Substitutions in a minibinder against an ABC transporter ATPase

The target is the ATPase component of a bacterial ABC-type nitrate/sulfonate/bicarbonate transport system.

Target sequence: MSPVTLHLKRLSNELIQPFDLSIGPGEICCISGQSGSGKSRLLRAVADLEPHSGEVSLDGLEQQQLPAHLWRQRVRLVPAESQWWSERVGDHFPAEFNGEGLETLGLPVEAQEWDVMRLSSGEKQRLGLLRALAFPLQVLLLDEPCANLDPETTLRMEAMLLDRIQTEGWPVLWVAHDAAQMQRVADYRFQIRHEQLVEVTDERD

Starting minibinder: MSEKEKMLEEIFKRLKELAEESKKDDDPKAKEFRDALKLIMNTLVNLNMSFPGIEEVPEELLRKQSEAIEEAYEEYKNR

Backbone model:
């Protein structure tokens, strides 16, 4: 799919006052804020998985103009905790998944045959990300994608994501709480404060 | 069983039925359809965890998942 700009116009819900935000191809916008400030709900609104007001579009292609299954194919949410519907990991991936990303994230190709009930939280987080990326997409929404990972694995996931985001040209909204992570990955940083999305600028260059 | 629990059960049942119906079709469109069903399923299980419980999931969001399934199926069948 061709690279797009994600446009949010007067986007709001019960937790966040209306705001405007545009994220161009390959750009990463990090969002932080206190627990309960609406970060995850914002991502779900963009993914058309939560009620909201305002407009969400991809270069003029409006969320409300597409059938829901087509929006799901373009805008991908990776939630903080992925859930599973089958005992076999591989059942959650496209039929012709070739194992891309498994070795990079420290997982063997055999992980596709693993029993979901035996996965650690860190394995679920890595596999949850990989299954989301295994389907074609245009926009990536990440909800604390490294929360259950040790520091070394976090850096590996960040590097893989940065490479894929640049190669594919995905606009990205990335919910994070770790300032060091945001310093490494963000092109732009915003914070939800007092129900408003406020841009954060690093005054120390 | 609540109405939302019944809706959720019917959605999962429908996904399973359509996956089985298309299972032996080797046409590229059938494979795309099955992948679309997997993506809807992955989304649906994650949606369920976005709320404290099924009763707090807005009914409209469950209907959108059912609509997504039938839209994908219609696209597959009309090929």
């Amino acid at each position: 799919m061709s690279p797009v700009t994600l446009h949010l116009k007067r986007l709001s819900n019960e937790l966040i006052q209306p705001f405007d935000l545009s994220i161009g191809p390959g750009e990463i916008c990090c969002i932080s804020g206190q627990s309960g400030s609406g970060k995850s709900r914002l991502l779900r609104a963009v993914a058309d998985l939560e009620p909201h007001s305002g407009e969400v579009s991809l270069d003029g292609l409006e969320q409300q103009q597409l059938p829901a299954h087509l929006w799901r194919q373009r805008v991908r949410l990776v939630p903080a905790e992925s859930q599973w519907w089958s005992e076999r990991v591989g059942d959650h991936f496209p039929a012709e998944f070739n194992g891309e990303g498994l070795e990079t994230l420290g997982l063997p190709v055999e992980a596709q045959e693993w029993d979901v009930m035996r996965l650690s939280s860190g394995e679920k987080q890595r596999l949850g990300l990989l299954r989301a990326l295994a389907f074609p997409l245009q926009v990536l929404l990440l909800d604390e994608p490294c929360a259950n990972l040790d520091p070394e694995t976090t850096l590996r996931m960040e590097a893989m994501l940065l490479d894929r985001i640049q190669t594919e040209g995905w606009p990205v909204l990335w919910v994070a709480h770790d300032a060091a992570q945001m310093q490494r990955v963000a092109d732009y940083r915003f914070q939800i404060r007092h129900e408003q999305l406020v841009e954060v600028t690093d005054e120390r260059d | 069983m609540s109405e939302k629990e019944k809706m959720l059960e019917e959605i999962f049942k429908r996904l399973k039925e359509l996956a089985e119906e298309s299972k032996k079709d080797d046409d590229p469109k059938a494979k795309e359809f099955r992948d679309a069903l997997k993506l809807i399923m992955n989304t649906l299980v994650n949606l369920n965890m976005s709320f404290p419980g099924i009763e707090e999931v807005p009914e409209e969001l469950l209907r959108k998942q059912s609509e997504a399934i039938e839209e994908a199926y219609e696209e597959y069948k009309n090929r």

All structures here are computed, and every effect on binding is estimated from those models rather than measured.

Round 1. What do D35T, L39M and E71D do to the starting design, our first template? On the binder's second helix, D35 rests against target P94 and F135 and hydrogen bonds to the A95 backbone, while L39 touches target Q73, R76 and F135. On the third helix, E71 meets target P67 and hydrogen bonds to H69 and the target's A68 backbone.

Result: Predicted binding is much weaker. The variant cannot be placed reliably on the target, so there are no new contacts to read, and any of the three substitutions could be responsible.

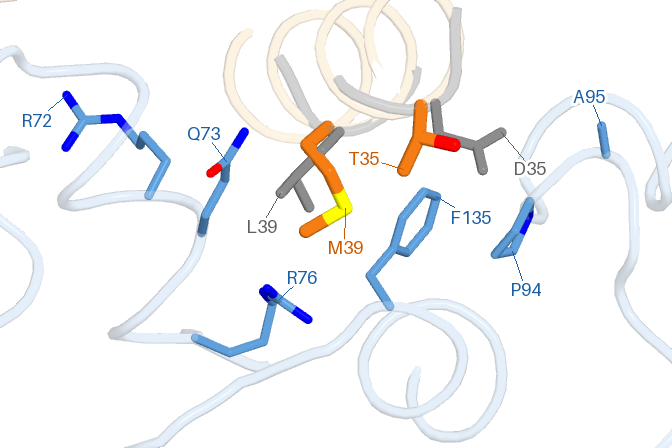
L39M and D35T overlaid on the template's pose near target R76, P94, A95 and F135, with old side chains gray, new ones orange and target residues blue. Dashes in these pictures mark polar contacts in a single prediction; only those that persist from model to model count as bonds in the text.

Round 2. What about D35I alone, replacing the aspartate beside target P94, A95 and F135?

Result: Again predicted binding is far weaker, and the binder's placement is uncertain. Isoleucine offers nonpolar surface but no hydrogen bonding group, which suggests that the polar link to the target backbone matters. Threonine in round 1, though polar, may have been too short to make it.

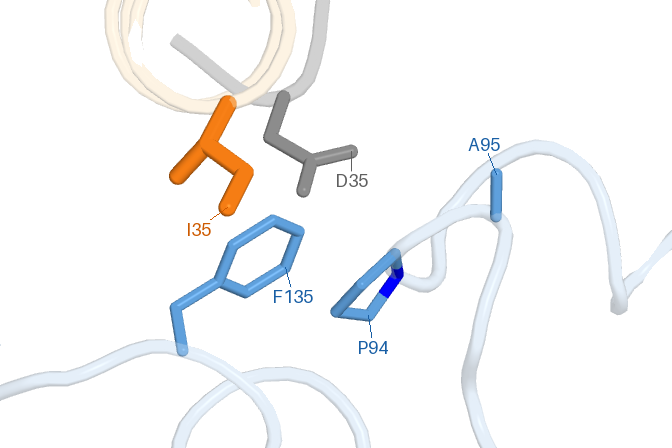
D35I beside target P94, A95 and F135.

Round 3. How does the template respond to N42W, L61N and E71S? Binder N42 hydrogen bonds to target W85 and the H92 backbone and touches R131. Binder L61 lies against target L49, and E71 engages target P67, A68 and H69.

Result: The combination makes predicted binding much weaker. W42 contacts target R76, W85 and A132 without the old hydrogen bonds, N61 only grazes target L49, and S71 has no lasting partner. Binder L39, T43 and N46 also lose contacts, so the bulky tryptophan may be displacing the helix, though its effect is not isolated.

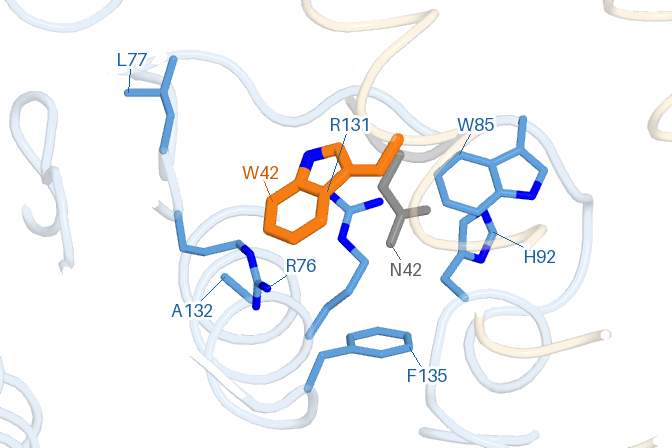
N42W among target R76, W85, H92, R131 and A132.

Round 4. What happens with K64V, where the binder's lysine lies against target D48 and forms a salt bridge with it?

Result: Predicted binding becomes far weaker. Valine touches target A68 instead of D48, and binder N42 trades its hydrogen bonds to target W85 and H92 for one to R131. The lysine's reach, its charge or both probably help seat the binder.

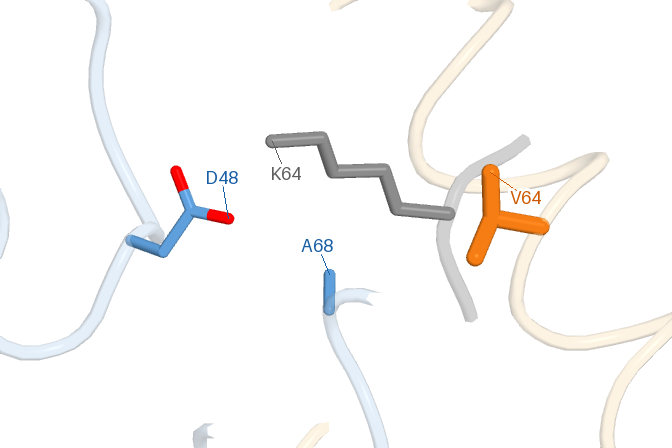
K64V with target D48 and A68.

Round 5. What does N42T do, given the asparagine's contacts with target W85, H92 and R131?

Result: Predicted binding is stronger, and this variant becomes the template. Threonine keeps the hydrogen bond to target W85 while giving up the other contacts, and binder K38 now leans on W85 too. A compact polar side chain may fit this spot more comfortably and let its neighbors settle.

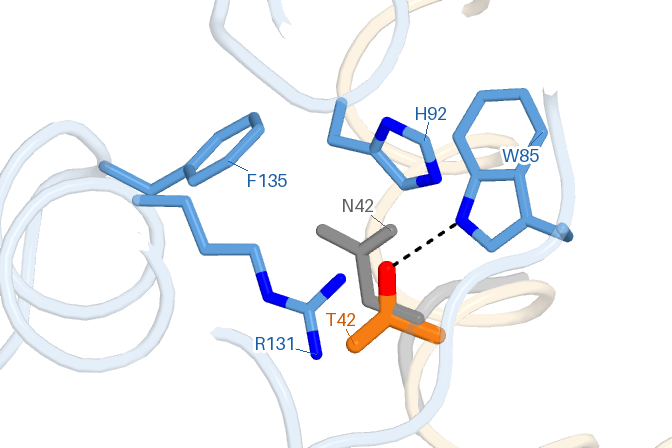
N42T near target W85, H92, R131 and F135.

Round 6. What follows from L39Q, N46T and E75L? Binder L39 touches target R76 and F135, N46 touches target P79 and hydrogen bonds to the Q83 backbone, and E75 hydrogen bonds to target H69.

Result: This set gives weaker predicted binding. Q39 retains only target F135, T46 only target P79, and L75 makes no consistent contact. Binder K38 and T43 also come away from target F135 and L49, respectively. Lost hydrogen bonds and looser packing could both contribute.

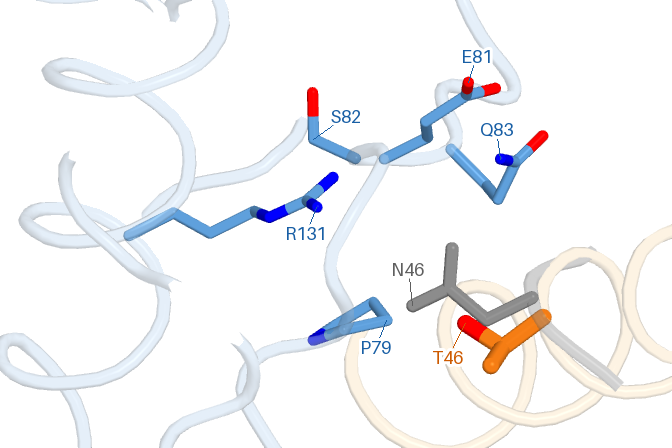
N46T near target P79, Q83 and R131.

Round 7. Does K31N change anything? The binder's lysine forms a salt bridge with target E96.

Result: Predicted binding is essentially unchanged, and the template keeps K31. Asparagine hydrogen bonds to target E96 and touches A95, so a neutral polar contact can apparently stand in for the charge pair.

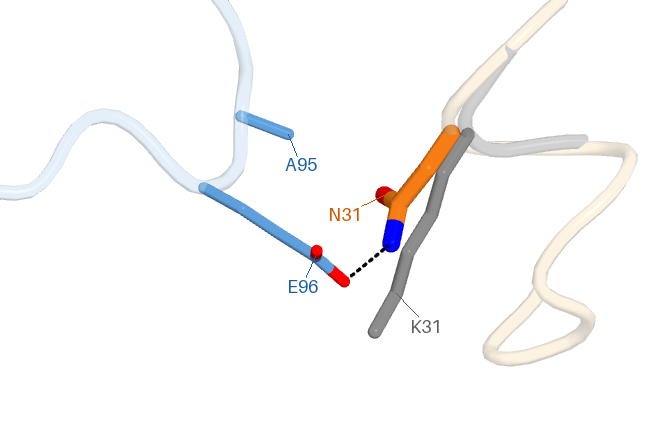
K31N beside target A95 and E96.

Round 8. What is the effect of E59R, a charge reversal at a third-helix position with no regular target contact?

Result: There is little change in predicted binding, and the substitution is not kept. The arginine finds no partner either, which likely explains the indifference. Binder E71 loses its hydrogen bond to target H69 at no evident cost.

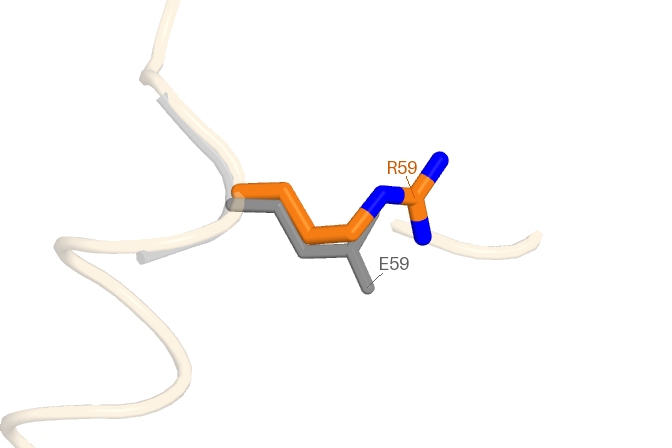
E59R, with no target residue near enough to draw.

Round 9. How do F51K, L61N and A72V fare together? F51, in a binder loop, brushes target L49 and E50, L61 rests on target L49, and A72 touches target H69.

Result: Predicted binding stays about level, so the template stands. The K51 backbone hydrogen bonds to target R44, N61 loses touch with the target, and V72 still meets H69. The salt bridge from binder K64 to target D48 is among the contacts lost. Gains may offset losses, or that bridge alone may matter less than round 4 suggested.

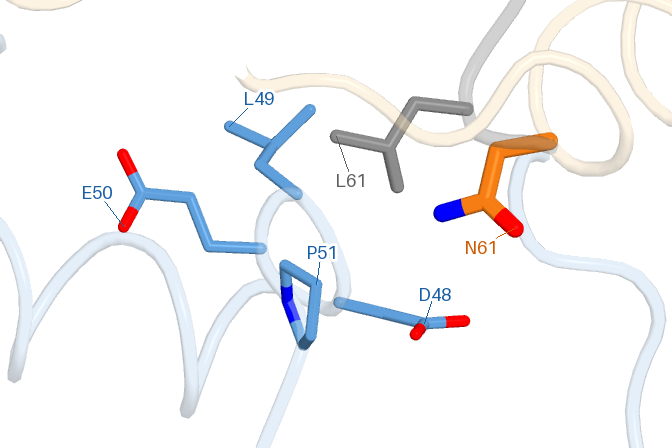
L61N near target D48, L49, E50 and P51.

Round 10. What comes of K31M, P58L and K64L? Binder K31 and K64 pair with target E96 and D48, respectively, and the binder's loop residue P58 touches target P51.

Result: Much weaker predicted binding follows. M31 touches target E96 but cannot pair with its charge, and neither leucine holds a contact. K64L is a plausible suspect, since a nonpolar residue there was also costly in round 4, but this round cannot separate the three.

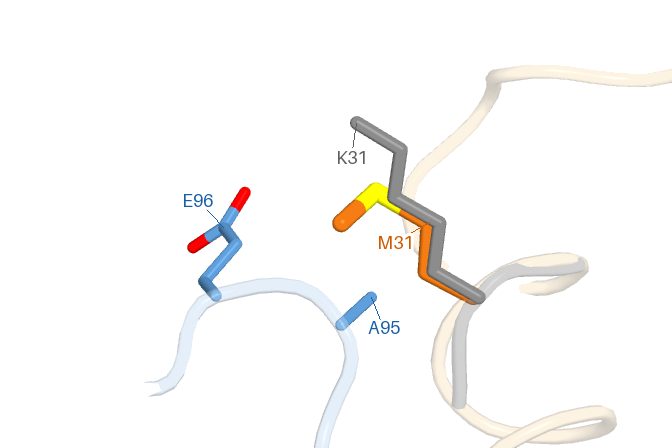
K31M beside target A95 and E96.

Round 11. What about A36Y, N46E and A68I? Binder A36 scarcely reaches target Q73, N46 contacts target P79 and the Q83 backbone, and the binder's A68 sits against the target's A68 and H69.

Result: Predicted binding is stronger, and all three substitutions enter the template. Y36 lies against target H69 and Q73 and hydrogen bonds to the H69 backbone. E46 preserves the asparagine's contacts and adds packing with target Q83 and a salt bridge to R131. I68 extends its contacts to target R72. Larger side chains seem to fill spare room around target H69 while the acid complements an arginine, though the credit belongs to the set.

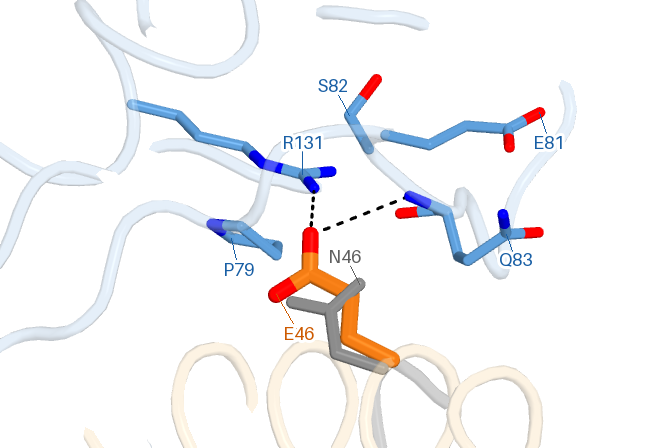
N46E near target P79, Q83 and R131.

Round 12. How does the new template take M41L, T42V and E46L? Binder M41 touches target W85, T42 hydrogen bonds to it, and E46 engages target P79, Q83 and R131.

Result: Predicted binding is far weaker, with no dependable model of the complex. Valine resembles threonine in shape but lacks its hydroxyl, and leucine cannot form a salt bridge. Lost polar pairing is therefore a reasonable guess, but there are no contacts to confirm it.

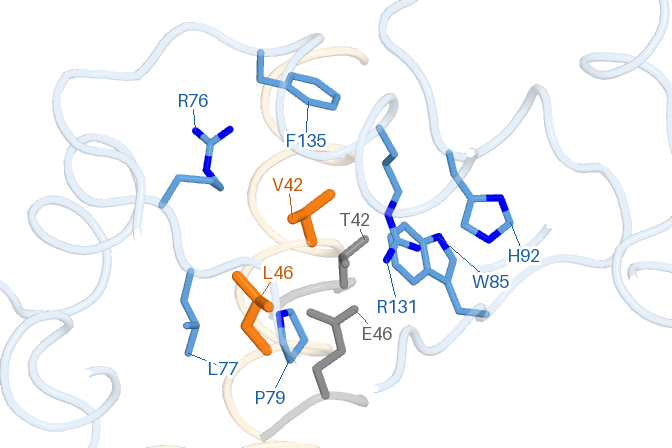
E46L and T42V near target P79, W85 and R131.

Round 13. What do Y36S, P58N and Q65M change? Binder Y36 contacts target H69 and Q73, P58 now has no stable contact, and Q65 hydrogen bonds to target R72.

Result: They leave predicted binding much weaker. S36, N58 and M65 merely skim target Q73, P51 and R72, respectively. Serine seems too small to span the gap that tyrosine filled, and losing the glutamine's hydrogen bond may add to the cost.

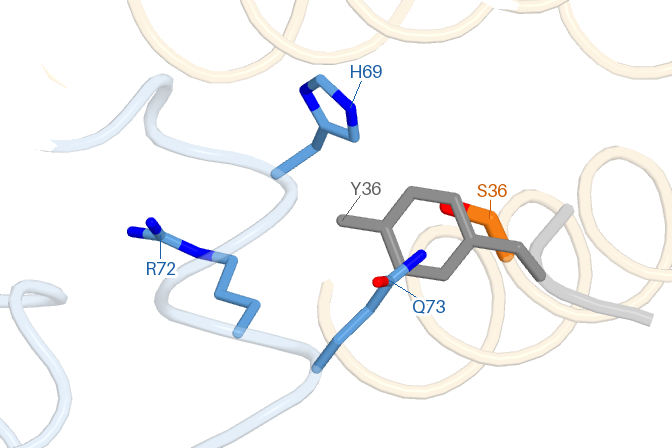
Y36S near target H69, R72 and Q73.

Round 14. What happens with K38A? This binder lysine lies along target W85 and D91 and hydrogen bonds to the F93 backbone.

Result: This single substitution makes predicted binding far weaker, and the binder has no reliable position on the target. Lysine probably does two jobs here, packing with its carbon chain and hydrogen bonding with its tip, and a methyl group can replace neither.

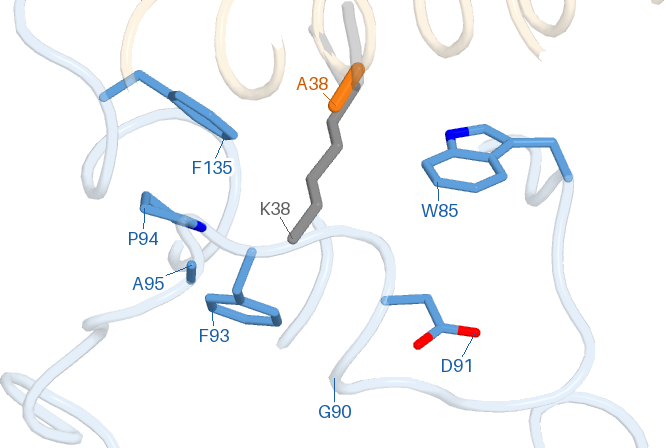
K38A overlaid on the template's pose near target W85, D91 and F93.

Round 15. How do L61D, Q65M and E71S play out on the third helix? Binder L61 touches target L49, while Q65 and E71 hydrogen bond to target R72 and H69, respectively.

Result: Predicted binding comes out weaker, and the template is retained. D61 and S71 have no persistent contacts, M65 rests on target H69, and binder Y36 loses its hydrogen bond to that residue's backbone. Several small losses may be adding up, since rounds 8 and 9 each tolerated the loss of one of these contacts.

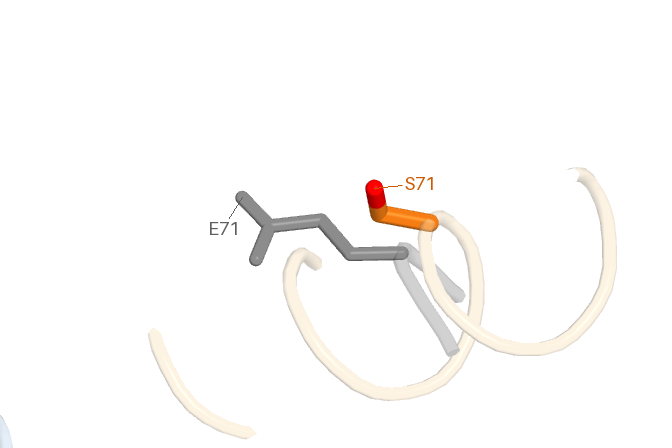
E71S with the template overlaid on the variant's pose, and no target residue near enough to draw.

The best design is the template from round 11, carrying A36Y, N42T, N46E and A68I. Its interface is modelled with confidence, and its predicted binding is much stronger than that of the start.

Final sequence: MSEKEKMLEEIFKRLKELAEESKKDDDPKAKEFRDYLKLIMTTLVELNMSFPGIEEVPEELLRKQSEIIEEAYEEYKNR

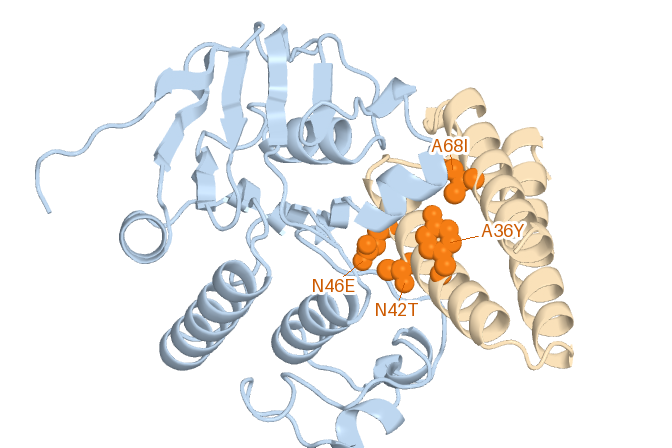
The whole final complex, with the target pale blue, the binder pale orange and side chains that differ from the start as orange spheres.

The predictions favor a second helix that combines close packing with well-placed polar groups. Single substitutions give the clearest evidence: aspartate at binder position 35 for the target's A95 backbone, lysine at 38 for target W85, D91 and F93, and a small hydrogen bonding threonine at 42 for target W85. Evidence from combined substitutions supports tyrosine at 36 against target H69 and Q73, and glutamate at 46 opposite target R131.

On the third helix, the predictions favor lysine at 64 near target D48 and, less certainly, isoleucine at 68 and glutamine at 65 near target R72. Binder position 31 tolerates asparagine, and 59 tolerates a charge reversal. The models argue against nonpolar replacements at 35, 38 and 64 and, more tentatively, against a bulky or nonpolar residue at 42, a short or nonpolar one at 46, and a small one at 36.